Target, the FlgN protein from Halodesulfovibrio: MRVQPMDELITLLSKQAEQIEKLESHAATLAHDPQQIQRYRCILEEKARLLSGLAHLSQPITKKMPPEKATPVQHMLNRFSQSATTSMRIGSPFYMSALLYPQDHQPGQPNDLQLFIQQLKEQE

Starting binder, a 124-residue nanobody: AVQLQASGGGFVQPGGSLRLSCAASGFTVSDAPFGWFRQAPGKEREFVSYINWDGSDTYYEDSVKGRFTISRDNSKNTVYLQMNSLRAEDTATYYCAALLSVRVGGLWREHPYWGQGTQVTVSS

Predicted structure:
Amino acid sequence: MRVQPMDELITLLSKQAEQIEKLESHAATLAHDPQQIQRYRCILEEKARLLSGLAHLSQPITKKMPPEKATPVQHMLNRFSQSATTSMRIGSPFYMSALLYPQDHQPGQPNDLQLFIQQLKEQE
Amino acid sequence: AVQLQASGGGFVQPGGSLRLSCAASGFTVSDAPFGWFRQAPGKEREFVSYINWDGSDTYYEDSVKGRFTISRDNSKNTVYLQMNSLRAEDTATYYCAALLSVRVGGLWREHPYWGQGTQVTVSS
């Protein structure tokens, strides 16, 4: 049975969100240790790198979707990827750590990528 | 409860100076990295400056380098942004934020806690 493009996209994004969460947890364990500052930065750079590639990684899937569904999805993924690219250009660990977490986010709530995935699931 | 109170905004002529303050309560400023961000009406929030928890790393967005200085006073539990040579394009609401480690779903994660904004208006 052929997998629908939306289901394929949700699977891809969910895998990326899981990897990002593991990176975030690892970085948090190193955040206040001066002996671990370089590892801390490397982990946050990997988070930003995964996010910066989301739009490109998703293109083969979104090309299979009707334009009215693909366009809003690509716009959101471009926003995630542009923010991540900017954080790496600046080189700020704070900015990289804050990716996906807007001002009104509270601990325990899903982040912006997790919310986007939930929204995609509800559209089906 | 973790709170950040940003203050020191105001009206200033081009070329003038302001010092923004970010007073912290519920945690010690030497335990967390801090960032300053700003948002002009109709624009996305943008990174301005960052200082790590021991003050050894500071970062500045290119447009503010050489004009803005982030610093920390542990005795007052406060982080500062000294803004010199102000320009009209620096007009924005300025926000400070701190990265604190929190436990989410059994995992440690850094979470940005945001202060309320303080308005900076630079006009001739």

The site was largely helical. At its centre, target Pro93, Phe94 and Tyr95 formed a nonpolar patch near Tyr40 and Arg41. Target Ala28, Ala31 and His32 lay on one flank, and a loop from Tyr101 to Gly108 on another. The nanobody met this surface with all three CDRs and part of its framework. Numbering is sequential along each chain and follows no antibody scheme.

Nothing here was measured; every structure and effect is a prediction. Each variant was built on and compared with the reference, the best design up to that point.

Ser101Ile + His111Gln, both in CDR3, gave a large predicted gain and became the reference. Like the serine, Ile101 only brushed target Ala28, Ala31 and His32. Gln111 kept a hydrogen bond to target His105 and contact with Pro107, but gave up the bond to the His105 backbone and the contact with Gln106. Isoleucine may suit the alanine-rich surface, though the contacts neither explain the gain nor assign it to one edit.

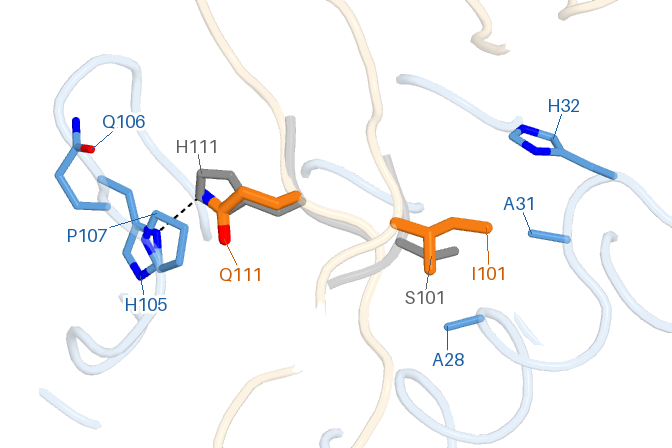
Ser101Ile and His111Gln with target Ala28, His32, His105 and Pro107; old side chains are gray, new ones orange and target residues blue. Only one of the repeated predictions is pictured each time, with dashes for its possible hydrogen bonds; only those that persist from model to model count as bonds in the text.

Trp53Arg in CDR2 left predicted affinity about the same and was not kept. Tryptophan had rested against target His32 and Pro34, whereas arginine lay against Ala31 and His32, hydrogen-bonding to the histidine and the alanine backbone. The polar bonds may simply have offset the lost aromatic surface.

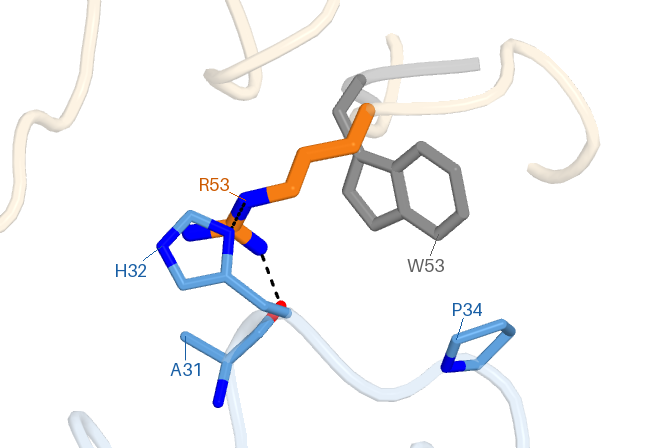
Trp53Arg beside target Ala31, His32 and Pro34.

Tyr50Arg + Tyr113Arg was predicted to bind far worse and was dropped. In CDR2, Tyr50 had covered target Pro93 and Phe94, while Tyr113 in CDR3 had grazed Pro107. The variant could not be placed reliably on the target, so its contacts and the share of each edit are unknown.

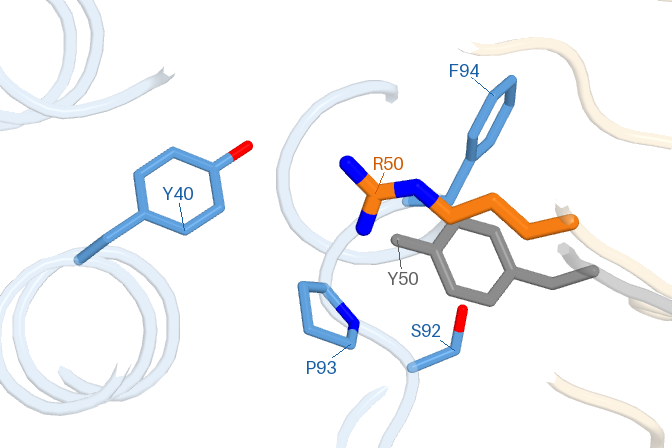
Tyr50Arg with target Tyr40, Ser92, Pro93 and Phe94.

Predicted affinity increased with Pro33Met in CDR1, which was carried forward. Proline had scarcely reached target His32 and Phe94, but methionine extended to Tyr40. A longer, flexible nonpolar chain probably filled space that proline left open. Elsewhere, binder Leu107 gained contact with target Glu21 and Ser25, and binder Trp53 lost target Pro34.

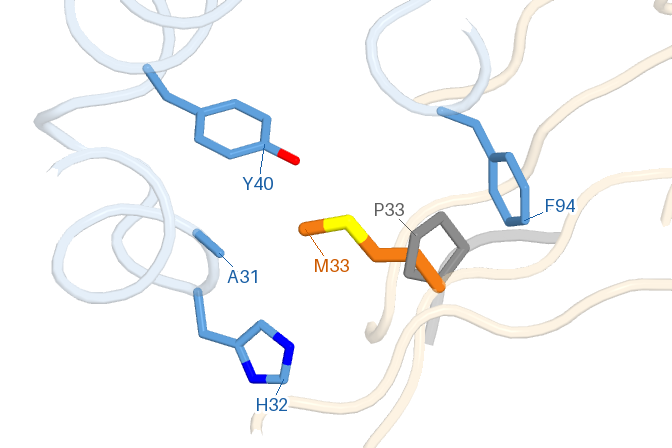
Pro33Met among target Ala31, His32, Tyr40 and Phe94.

Arg109Asn in CDR3 brought a large predicted loss and was discarded. Arginine had lain along target Glu24 and Tyr101. Asparagine hydrogen-bonded to both but no longer packed against the tyrosine, and binder Gln111 lost contact with target Pro107. The new bonds apparently could not replace a long, positive side chain between an acid and an aromatic ring.

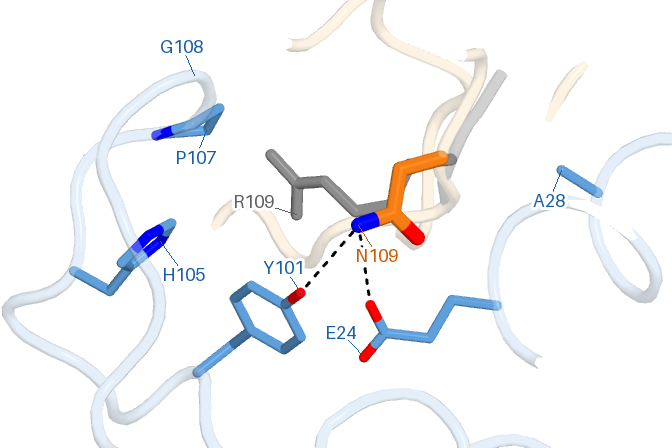
Arg109Asn with target Glu24, Tyr101 and Pro107.

Tyr113Asp was expected to reduce affinity sharply, so the reference stood. The binder's tyrosine, by now seated against target Pro107, gave way to an aspartate with no lasting target contact. Aromatic faces pair well with proline rings, and losing that pairing plausibly caused the decline.

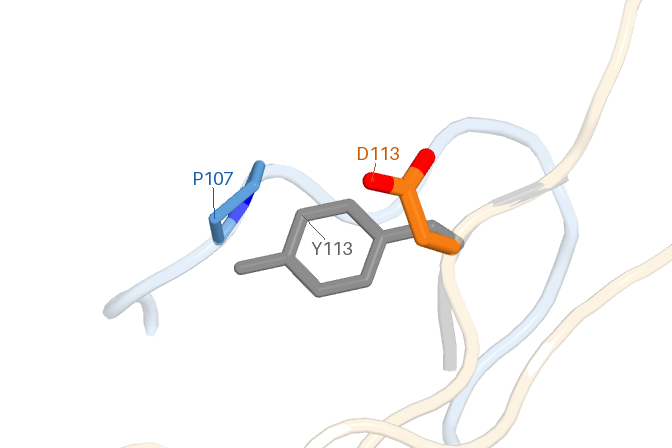
Tyr113Asp next to target Pro107.

Gly35Ile + Trp53Arg + Asp54Ser was predicted to bind better and became the reference. In CDR1, Ile35 pressed against target Phe94 and Tyr95, where glycine had only skimmed Phe94. Binder Pro112 and Trp114 also gained contact with that phenylalanine as binder Phe37 lost it. In CDR2, Arg53 added target Ala31 to the His32 contact, and Ser54 came just within reach of Pro34. Since Trp53Arg had earlier been neutral, filling the nonpolar patch is an attractive explanation, but Ile35 was not tested alone.

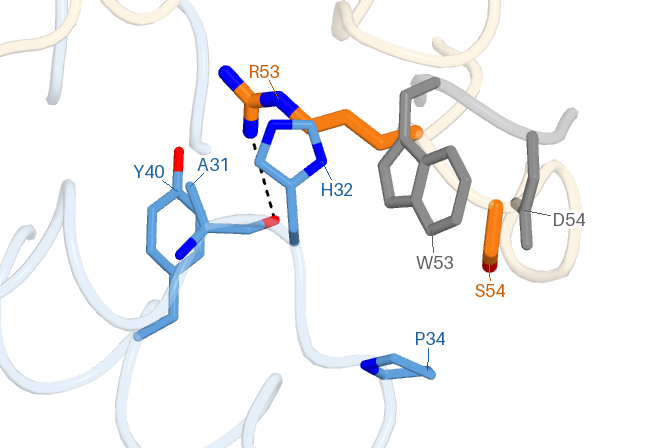
Trp53Arg and Asp54Ser near target Ala31, His32 and Pro34.

With Tyr50Leu + Gln111Tyr, predicted affinity decreased steeply, and neither edit was kept. Leu50 lost the tyrosine's contact with target Pro93 and only brushed Ser92 and Phe94. Tyr111 lay against target Tyr101, His105 and Pro107 but lacked the hydrogen bonds that glutamine then made to His105 and its backbone. The salt bridge from binder Asp57 to target Arg41 also vanished, although one formed between binder Arg109 and target Glu24. Either edit could have been responsible.

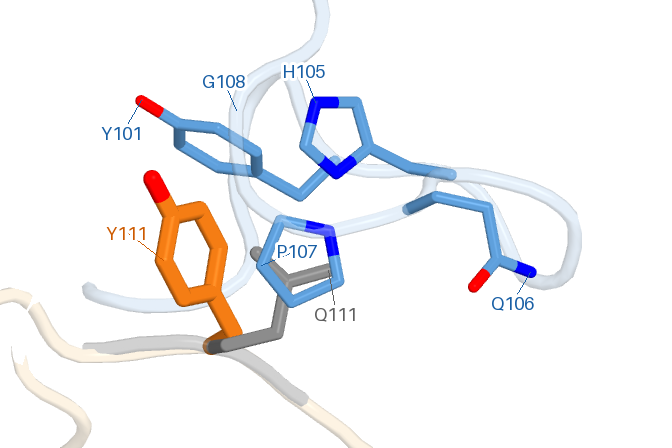
Gln111Tyr with target Tyr101, His105 and Pro107.

Asn52Asp + Glu110Asp produced a large predicted loss and was set aside. In CDR3, Glu110 had contacted target Ala28 and Tyr40 and hydrogen-bonded to Tyr40 and Ser97. Aspartate, one methylene shorter, retained only the Tyr40 bond. Position 52 in CDR2 lost a faint contact with target Ile37, and binder Met33 parted from target Tyr40. Reduced reach at 110 is a likely cause, though the added charge at 52 may have contributed.

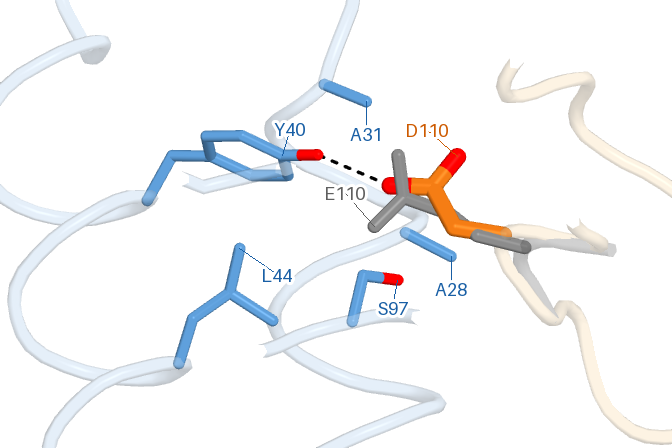
Glu110Asp among target Ala28, Tyr40 and Ser97.

Met33Val + Ala98Ser was predicted to bind much worse and was not retained. Methionine had spanned target Tyr40, Pro93 and Phe94, whereas the short, branched valine just grazed Phe94. Position 98 in CDR3 touched that ring only lightly as either residue. The contacts point to lost packing at 33, without excluding an effect of the serine.

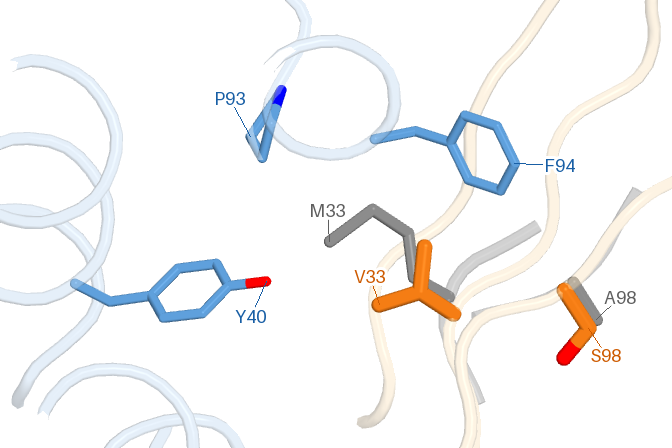
Met33Val and Ala98Ser with target Tyr40, Pro93 and Phe94.

Leu107Arg + Trp108Tyr + Pro112Phe, all in CDR3, was expected to reduce affinity greatly and was rejected. Leu107 had leaned on target Glu21, Trp108 had skimmed the same helix, and Pro112 had nestled among target Phe94, Ala98 and Tyr101. No dependable model of the new complex emerged, so crowding by the bulky Phe112 remains only a conjecture.

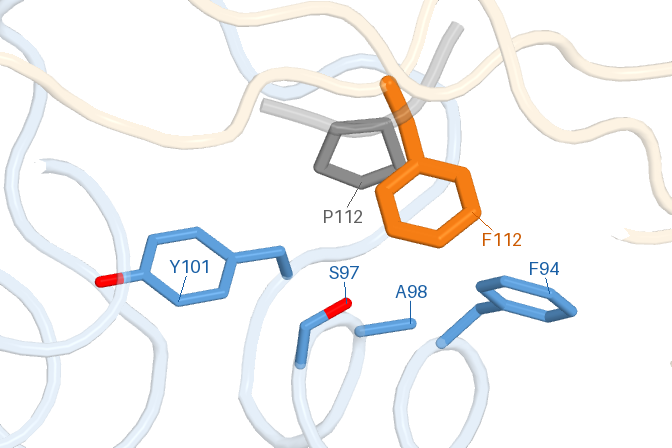
Pro112Phe with target Phe94, Ser97, Ala98 and Tyr101.

Arg53Tyr + Tyr59Ala in CDR2 yielded a predicted gain and became the reference. Tyr53 met target Ala31 and His32 as arginine had, while Ala59 gave up a marginal contact with target Ile90. Binder Ile101 settled against target Ala28, and binder Pro112 lost target Phe94. The ring at 59 was evidently dispensable here, but these small shifts do not clearly explain the gain.

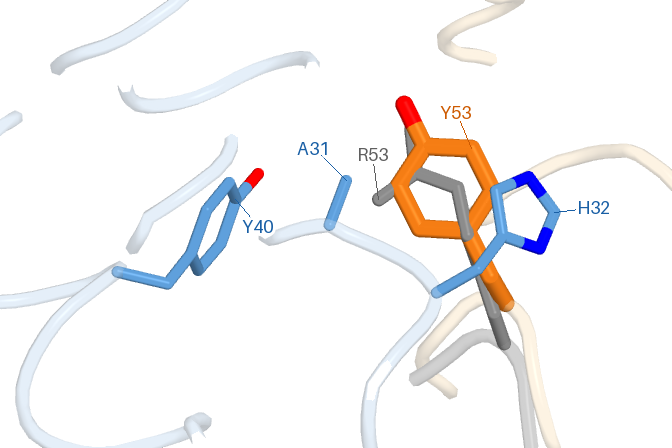
Arg53Tyr beside target Ala31, His32 and Tyr40.

Trp108Leu made no appreciable difference to predicted affinity, and tryptophan stayed. Both side chains only glanced off target Glu24, Ser25 and Ala28, with leucine also nearing Thr29. This suggests a peripheral position that does not depend on a large ring.

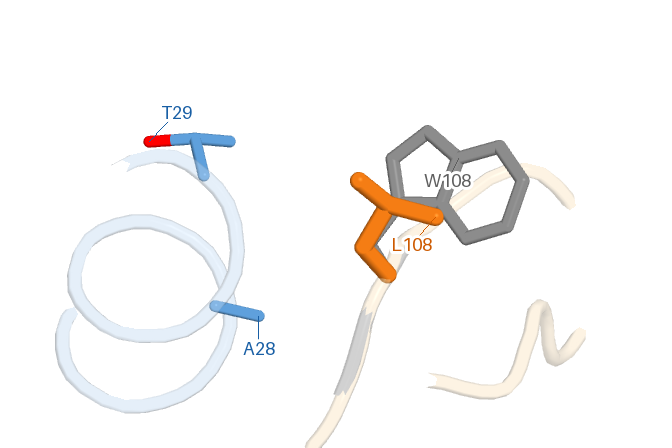
Trp108Leu near target Ala28 and Thr29.

Predicted affinity decreased greatly with Met33Asp + Ile35Gly + Glu110Asp, which was discarded. Asp33 traded packing against target Tyr40, Pro93 and Phe94 for a hydrogen bond to His32. Gly35 lost target Tyr95 and hardly reached Phe94, and Asp110 again held only its bond to target Tyr40. All three edits withdrew side-chain bulk from the centre of the site, a plausible reason for the loss, though their shares cannot be separated.

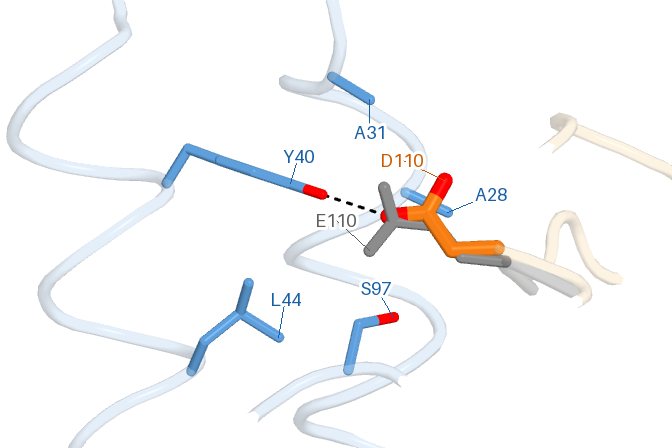
Glu110Asp with target Ala28, Tyr40, Leu44 and Ser97.

Asp31Asn in CDR1 was predicted to bind about equally well and was not adopted. Each residue made only slight contact with target His32, so the charge at this edge seemed to matter little.

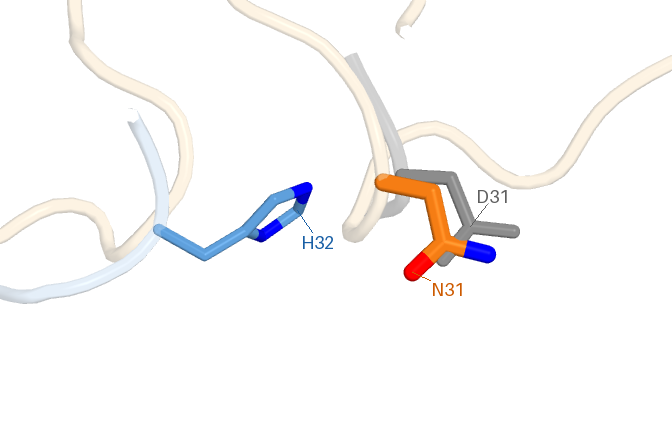
Asp31Asn next to target His32.

Tyr50Asp left predicted affinity essentially unchanged, and the reference stood. Tyrosine had hydrogen-bonded to target Arg41 and rested on Pro93; aspartate bonded to Ser92 instead. Binder Ser54 and Pro112 gained contact with target Pro34 and Phe94, respectively, while binder Met33 lost target Tyr40. These exchanges may have balanced, which cautions against blaming the earlier losses involving position 50 simply on removal of its ring.

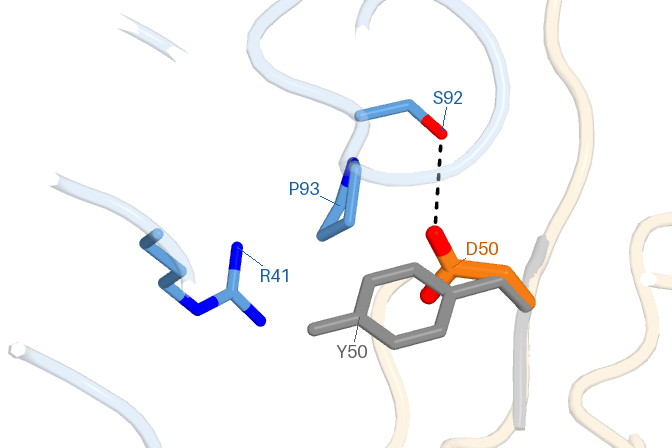
Tyr50Asp with target Arg41, Ser92 and Pro93.

Tyr53Arg + Ile101Pro gave a predicted loss and was not kept. Arg53 preserved the contacts with target Ala31 and His32, while Pro101 met target His32 in place of Ala28. Binder Leu107 and Arg109 lost target Glu21 and Glu24, and framework Arg45 lost its hydrogen bond to target Gln103. Proline may have reshaped CDR3, although the variant also reversed part of an earlier favorable pair.

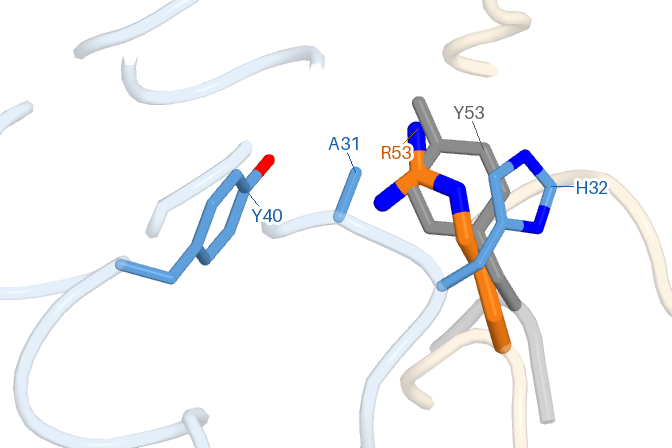
Tyr53Arg beside target Ala31, His32 and Tyr40.

The best design overall carried Pro33Met + Gly35Ile + Trp53Tyr + Asp54Ser + Tyr59Ala + Ser101Ile + His111Gln and was predicted to bind far better than the start, with a confidently modelled interface.

Its sequence: AVQLQASGGGFVQPGGSLRLSCAASGFTVSDAMFIWFRQAPGKEREFVSYINYSGSDTAYEDSVKGRFTISRDNSKNTVYLQMNSLRAEDTATYYCAALLIVRVGGLWREQPYWGQGTQVTVSS

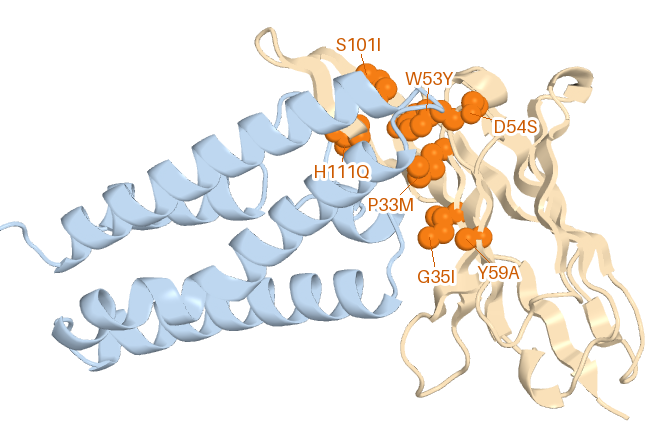
The whole final complex, with the target pale blue, the binder pale orange and side chains that differ from the start as orange spheres.

Against this target, the predictions favor a binder that fills the surface around target Tyr40, Pro93, Phe94 and Tyr95 with nonpolar side chains. The clearest case is a long methionine at binder position 33, accompanied by Ile35, Ala97, Leu99 and framework Trp114. Around this core they favor polar residues with reach: binder Arg109 along target Glu24 and Tyr101 and, on evidence from combined edits, Glu110 between target Tyr40 and Ser97 and Gln111 at target His105. They also favor keeping binder Tyr113 near target Pro107. Binder Tyr53 and Ile101 covered the flank from target Ala28 to His32, though neither was introduced alone. The links from binder Asp57 to target Arg41 and from binder Arg45 to target Gln103 were present but never directly tested.

Binder positions 31, 50, 53 and 108 each tolerated a single substitution. The predictions argue against shortening the side chains at 33, 35, 109 or 110, placing an acid at 113 and, less certainly, putting proline at 101 or a bulky ring at 111 or 112. A new hydrogen bond did not by itself signal better predicted binding when close packing was given up to make it.